The target is the Rep protein of Acinetobacter soli, possibly a single domain of it.

Target sequence: ERFPTHRWVFLTLTVKNPPVTELRDTLKHMNDSWKRLIETKRFKSGVAGFIRKTEVTRGNDGDMMAHPHFHALLLVKPSYFKGQGYIKQGDWVEMWSKALRA

Starting binder: EKLSARIKLSENGLYVKMEYDSDEETQDMEMFLNKEARELFDGKSKSFIEDIEELVEKISENPEAFDSFFKKIIALIKKLQ

In silico complex, binder last:
């Protein structure tokens, strides 16, 4: 499977699996974190658009656990691949981690 | 109240937000195109915005189609590239 078709980056953004009783609060935290991520200078300068979907599956690390995550497709500007603003896979992970640290 | 959809079209871009919230599940989807990207897709397809609006309307009437909306939007965008 090709990563990604021309000018697209696919991301799966996760958090530590919460118990289902904490799911709603966890989803709120993820949404707040996403808002922080998309408002960063680095994100705005490199990303021309996105589509993001929330998905919740059953957690595999215990009974009554949830696995909330975002599936995101990012439209990355062409000029970003030539400059110091290029965003690598590990950079996306770090940017998400920073946004989560509310 | 369980399902809401919002489209904002302006010279600054396209924004779509859809939320489905029930006692048993929460789903949402968010889409944004900045001005440059929106103009790019509008230039490649005169019906691009109309196609997006139609997809949003279908989801508003049938929340179980939420996953297929995501896939259909991706397919529409890939078609225009």
């Amino acid at each position: 499977e090709r990563f990604p078709t021309h000018r697209w980056v696919f991301l799966t953004l996760t958090v530590k699996n919460p118990p289902v009783t904490e799911l709603r609060d966890t989803l709120k935290h993820m949404n707040d974190s996403w808002k922080r991520l998309i408002e960063t200078k680095r994100f705005k300068s490199g990303v021309a658009g996105f589509i993001r979907k929330t998905e919740v599956t059953r957690g595999n690390d215990g009974d009554m656990m949830a696995h909330p995550h975002f599936h995101a497709l990012l439209l990355v500007k062409p000029s970003y691949f030539k400059g110091q603003g290029y965003i690598k896979q590990g950079d996306w992970v770090e940017m998400w981690s920073k946004a989560l640290r509310a | 109240e369980k399902l809401s959809a919002r489209i904002k079209l302006s010279e600054n871009g396209l924004y779509v937000k859809m939320e489905y919230d029930s006692d048993e599940e929460t789903q949402d989807m968010e889409m944004f195109l900045n001005k440059e990207a929106r103009e790019l897709f509008d230039g490649k397809s005169k019906s691009f915005i109309e196609d997006i609006e139609e997809l949003v309307e279908k989801i508003s009437e049938n929340p179980e189609a939420f996953d297929s909306f995501f896939k259909k939007i991706i397919a529409l965008i890939k078609k225009l590239q």

The site centers on the target strand running from Ala48 to Thr54, which pairs with the binder's third strand. The binder's third helix lies against target Ile51, Lys53, Leu73 and Trp8, and its first helix touches target Leu75. Target Arg24, Leu27 and Trp34 border the site from a helical stretch.

Every structure here, and every gain, loss or tie, is a computed estimate rather than a measurement. Each mutant is made from and compared with the baseline, the best design so far.

## Mutant 1

With tyrosine in place of Phe70, the predicted interaction with the target is preserved. Either ring packs from the third helix against target Ile51 and Lys53, and the added hydroxyl finds no partner. The starting design remains the baseline.

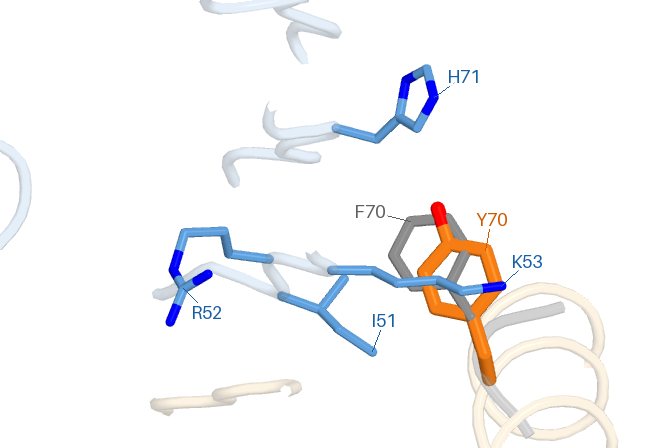
Tyrosine in place of Phe70 near target Ile51 and Lys53, with the old side chain gray, the new one orange and target residues blue. The close-ups each come from a single predicted structure, whose polar contacts are dashed; the description keeps to bonds found in a majority of the models.

## Mutant 2

Phenylalanine in place of Ile77 gives computed binding comparable to the baseline. This third-helix position leaves target Trp8 for Gly49, Phe50, Leu73 and Leu75, and binder Leu80 takes over from Phe41 against target Leu75. One set of hydrophobic contacts seems to be traded for another, and the replacement is not kept.

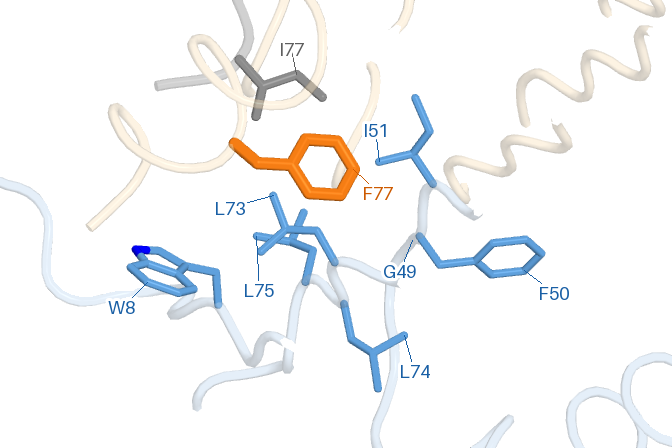
Phenylalanine in place of Ile77, with target Trp8, Gly49, Phe50, Leu73 and Leu75.

## Mutant 3

Carrying valine in place of Asp28, tyrosine in place of Phe70 and methionine in place of Gln81, the binder is predicted to match the baseline. Val28 keeps the backbone hydrogen bond to target Thr54 but gives up the side-chain one and the salt bridge to target Arg52. Tyr70 packs as before. Terminal Met81 exchanges hydrogen bonds to target His6 and Trp8 for packing on His6 and Leu75. Losses and gains may cancel, and nothing carries forward.

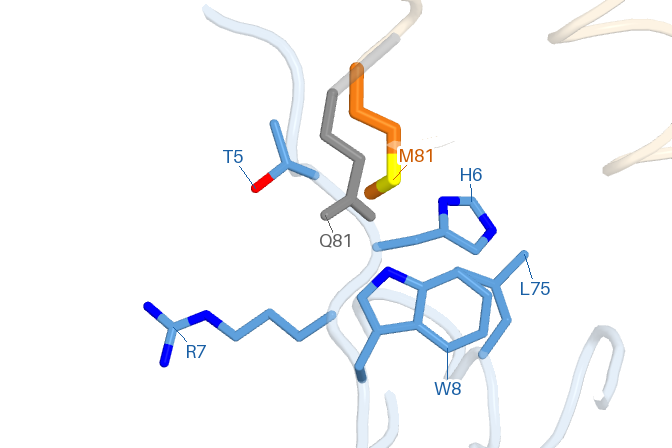
Methionine in place of Gln81, with target His6, Trp8 and Leu75.

## Mutant 4

Lysine in place of Phe66 brings a predicted loss of affinity and is dropped. The third-helix phenylalanine only grazes target Lys53, and the lysine makes no lasting contact. Binder Met29 also loses its packing on target Ile51, so the ring may support neighboring side chains that do the binding.

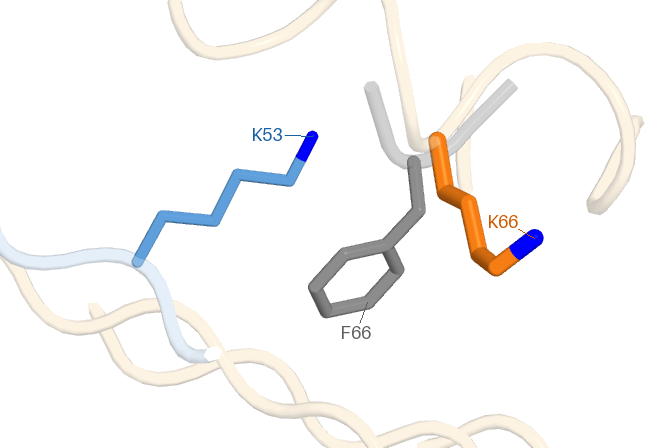
Lysine in place of Phe66, with target Lys53.

## Mutant 5

Isoleucine in place of Thr26 is predicted to enhance binding. From the third strand, threonine packs on target Leu27 alone, while isoleucine also reaches target Arg24. A larger nonpolar side chain plausibly suits the leucine and the arginine's hydrocarbon stem. Elsewhere, binder Phe69 meets target Ile51 and binder Phe41 leaves target Leu75. This mutant becomes the baseline.

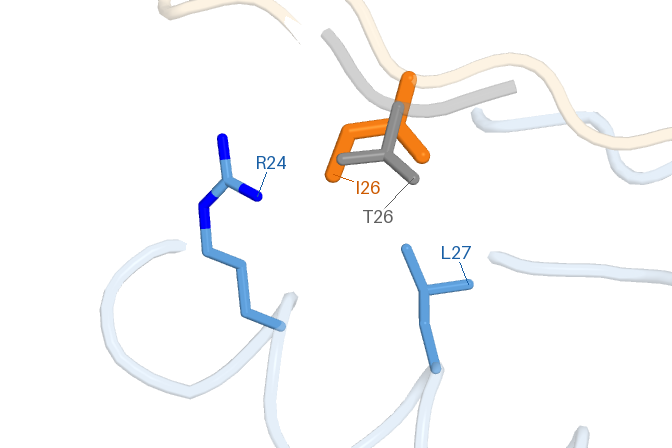
Isoleucine in place of Thr26, with target Arg24 and Leu27.

## Mutant 6

With glutamate in place of Lys17, arginine in place of Glu36 and methionine in place of Phe69, the binder is expected to bind far less tightly. No reliable complex emerges. In the baseline, second-strand Lys17 sits near the like charge of target Arg52, first-helix Glu36 brushes target His6, and Phe69 packs on target Ile51. Reversing the charge at 17 looks favorable on paper, but its effect cannot be separated from the others. All are discarded.

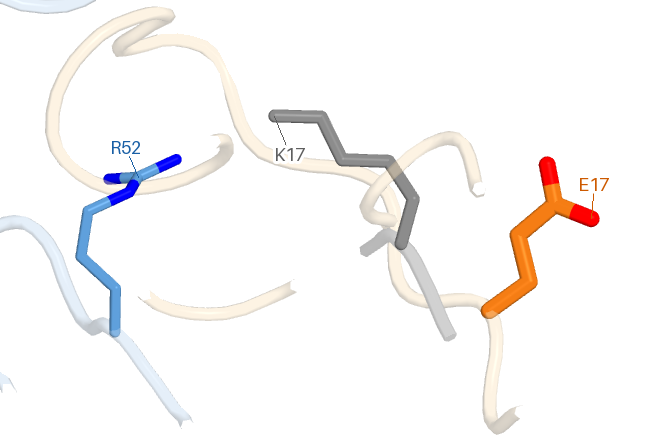
Glutamate in place of Lys17, laid onto the baseline pose, with target Arg52.

## Mutant 7

In the mutant with glutamine in place of Leu33, the predicted interaction is greatly weakened, and the binder finds no dependable pose. Leu33, in the third strand, hardly touches target Ala48 and Gly49, so direct contacts do not explain the loss. It may instead anchor the pairing strand to the binder's hydrophobic core, which a polar amide would do poorly. Leucine stays.

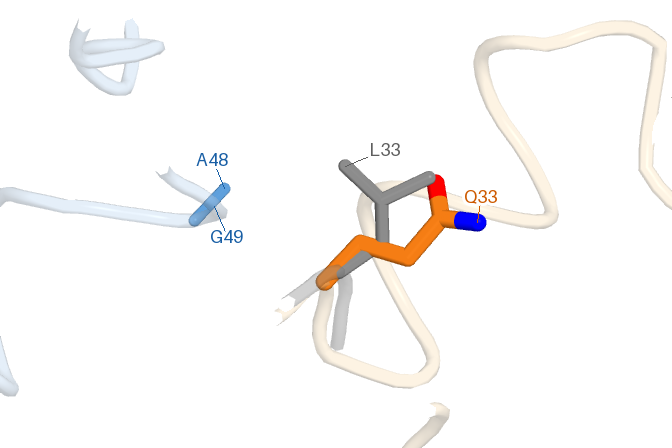
Glutamine in place of Leu33, with target Ala48 and Gly49.

## Mutant 8

Glutamate in place of Asp28 leaves computed binding about level with the baseline. The longer acid keeps the hydrogen bonds to target Thr54, packs against it and adds a hydrogen bond to target Asn31, but loses the salt bridge to target Arg52. The exchange appears even, and the baseline is unchanged.

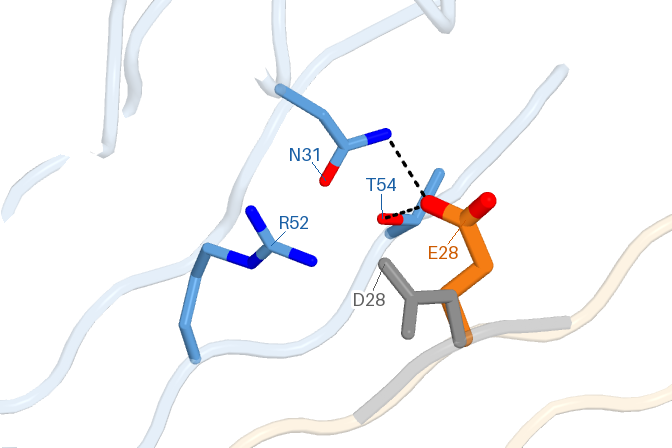
Glutamate in place of Asp28, with target Asn31, Arg52 and Thr54.

## Mutant 9

A binder carrying valine in place of Phe32, proline in place of Glu36 and glutamate in place of Asp67 is predicted to underperform the baseline. Val32 still pairs with and packs on target Phe50, and Glu67 keeps the salt bridge to target Lys53, while Pro36 makes no stable contact. Binder Glu30 loses its hydrogen bond to target Trp34, and binder Asn34 and Phe69 lose packing. The smaller strand residue or a proline-distorted first helix could be responsible. None is retained.

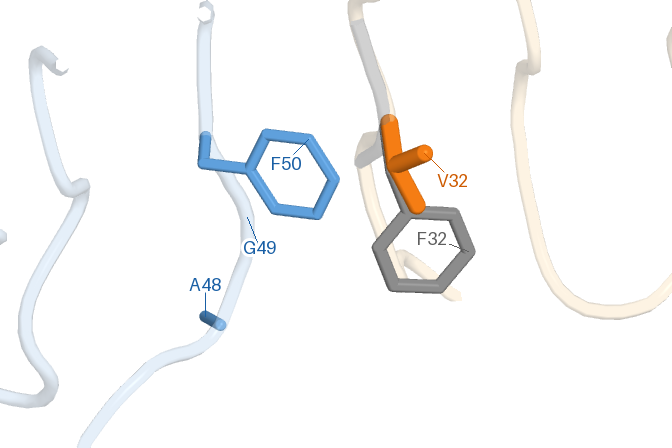
Valine in place of Phe32, with target Ala48, Gly49 and Phe50.

## Mutant 10

Arginine in place of Lys17, arginine in place of Ser22 and proline in place of Leu33 together bring a large predicted loss of affinity. The complex cannot be placed with confidence. In the baseline, second-strand Ser22 hydrogen-bonds through its backbone to target Arg24. Both arginines would sit near positive target residues, and proline tends to break strands. Position 33 is suspect, given mutant 7, but is not isolated here. The baseline stands.

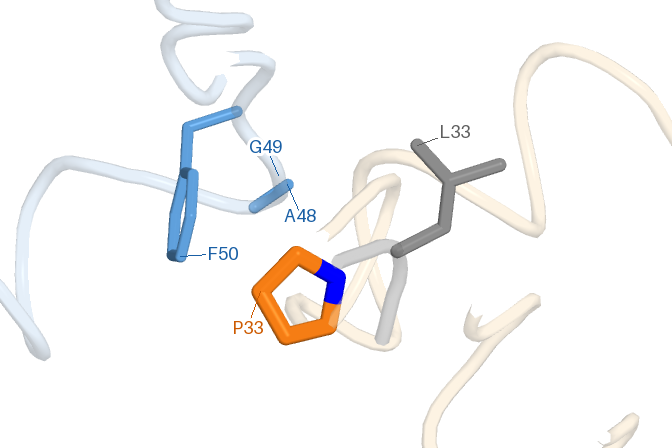
Proline in place of Leu33, laid onto the baseline pose, with target Ala48, Gly49 and Phe50.

## Mutant 11

Isoleucine in place of Met29 is predicted to improve binding. Both pack on target Ile51 and Lys53, so the partners alone do not explain the gain. Isoleucine is stiffer and favors strands, which may steady the paired segment. Binder Phe41 regains target Leu75 as binder Phe69 leaves target Ile51. The baseline now carries Ile26 and Ile29.

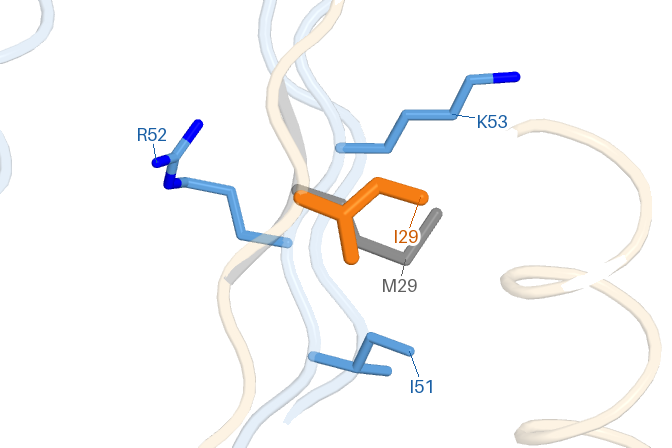
Isoleucine in place of Met29, with target Ile51, Arg52 and Lys53.

## Mutant 12

With leucine in place of Met31, glycine in place of Phe32 and leucine in place of Phe41, the binder is expected to bind less tightly. Leu31 still packs on target Ile51. Gly32 keeps its backbone bond to target Phe50 but has no side chain to pack, and Leu41 loses target Leu75. The bond from binder Glu30 to target Trp34 disappears, as it does alongside Val32. New packing by binder Ala37, Ile77 and Leu80 apparently fails to compensate for the missing rings, and the mutant is set aside.

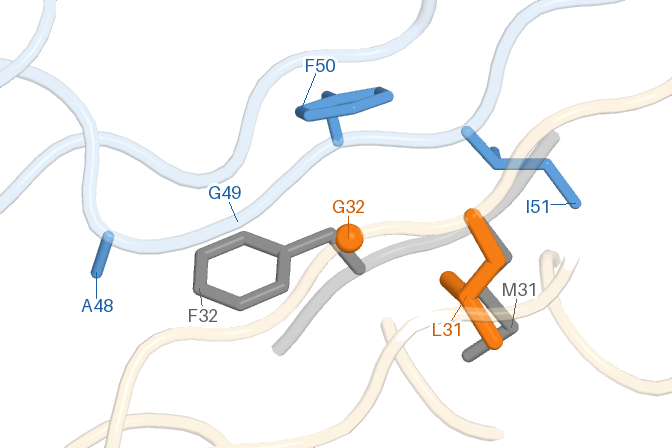
Glycine in place of Phe32 and leucine in place of Met31, with target Gly49, Phe50 and Ile51.

## Mutant 13

In the mutant with glutamate in place of Ile77, the modelled interaction is weakened. Glutamate still lies against target Trp8, but binder Gln81 stops packing on that ring, while binder Ala37 and Phe70 pick up contacts elsewhere. Since phenylalanine is tolerated here, the likely cost is an unpaired charge in a hydrophobic patch. Isoleucine stays.

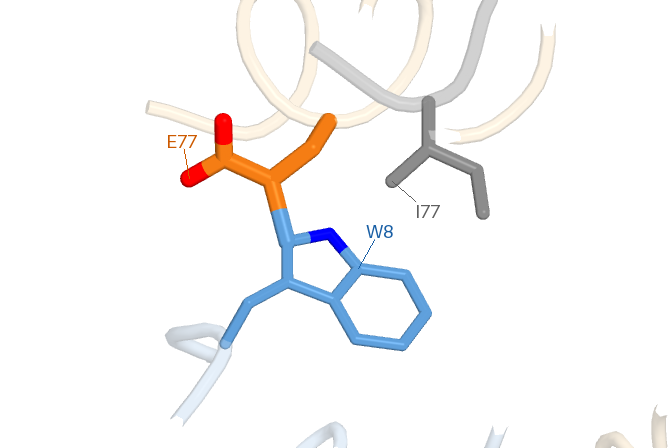
Glutamate in place of Ile77, with target Trp8.

## Mutant 14

Valine in place of Asp28, asparagine in place of Asp67 and valine in place of Ile77 reduce computed binding relative to the baseline. Val28 pairs with and packs on target Thr54, and Val77 still touches target Trp8, but the salt bridges to target Arg52 and Lys53 from positions 28 and 67 are gone. Val28 also appears in the neutral mutant 3, so the other replacements, or the combined loss of acids, may matter more. None carries forward.

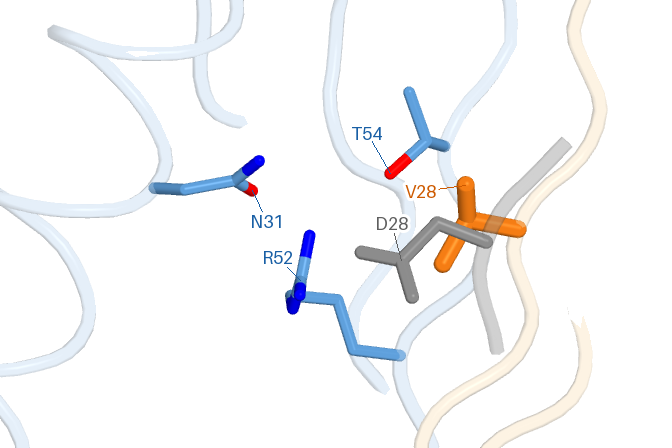
Valine in place of Asp28, with target Asn31, Arg52 and Thr54.

## Mutant 15

Carrying asparagine in place of Asp21, alanine in place of Glu30 and lysine in place of Phe41, the binder is predicted to fall far short of the baseline. No trustworthy pose is found. The replacements remove second-strand Asp21's salt bridge to target Arg24, Glu30's side-chain links to target Arg52, Trp34 and Phe50, and the ring against target Leu75. Any of these could contribute, and all are dropped.

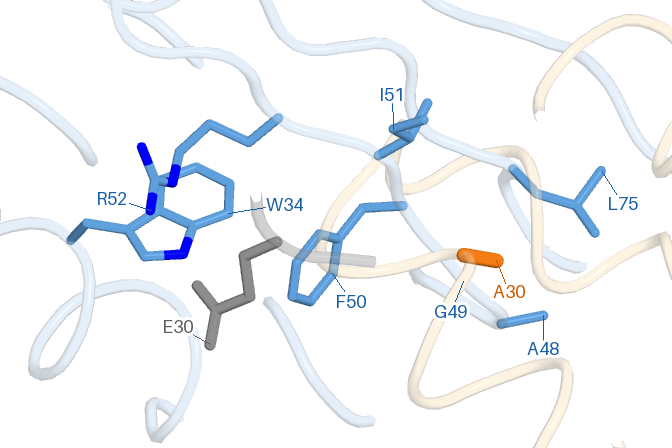
Alanine in place of Glu30, laid onto the baseline pose, with target Trp34, Phe50 and Arg52.

## Mutant 16

Glutamate in place of Asp28, arginine in place of Leu40 and methionine in place of Lys78 yield a predicted affinity gain. This time Glu28 keeps the salt bridge to target Arg52, and its side chain hydrogen-bonds to target Thr54. Positions 40 and 78 previously had no persistent contact. Now first-helix Arg40 packs on and hydrogen-bonds to target His6, and third-helix Met78 packs on target Trp8. Glu28 alone is neutral on an earlier baseline, so the wider footprint is a plausible cause, though no replacement is isolated. All are kept.

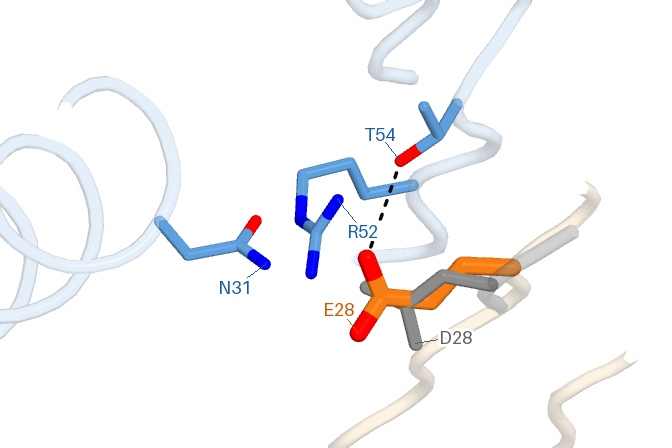
Glutamate in place of Asp28, with target Asn31, Arg52 and Thr54.

## The resulting design

Mutant 16 is the best design overall, carrying Ile26, Glu28, Ile29, Arg40 and Met78. Its modelled interface is confident, and it is predicted to bind far better than the start.

Final binder: EKLSARIKLSENGLYVKMEYDSDEEIQEIEMFLNKEARERFDGKSKSFIEDIEELVEKISENPEAFDSFFKKIIALIMKLQ

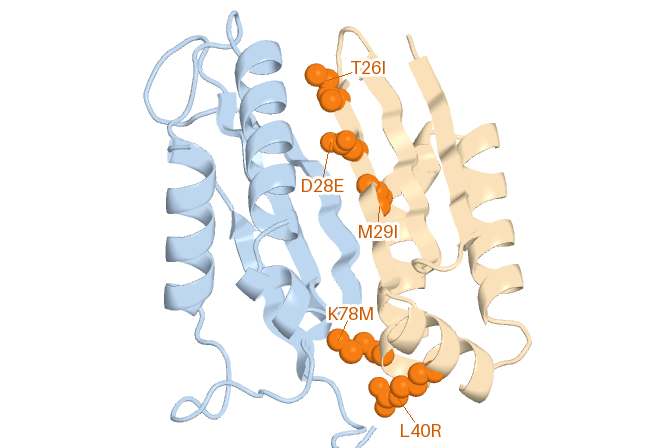
The whole final complex, with the target pale blue, the binder pale orange and side chains that differ from the start as orange spheres.

## What the target wants

The predictions favor a binder strand, positions 28 to 34, paired with target Ala48 to Thr54. Isoleucine suits position 26, against target Arg24 and Leu27, and position 29, against target Ile51 and Lys53. Hydrophobic residues at binder 31, 70, 73 and 74 cover target Ile51 and Leu73, and the best design keeps binder Phe32 and Phe41 against target Phe50 and Leu75.

Acids at binder 21, 28, 30 and 67 complement target Arg24, Arg52 and Lys53, although position 28 tolerates some variation. Around target Trp8 and His6, the predictions favor a nonpolar residue at binder 77 and, as part of a combination, methionine at 78 and arginine at 40.

They disfavor glutamate at 77, stripping several acids or aromatic rings at once, and polar replacements for binder Leu33 or Phe66, which seem to matter despite making little contact with the target.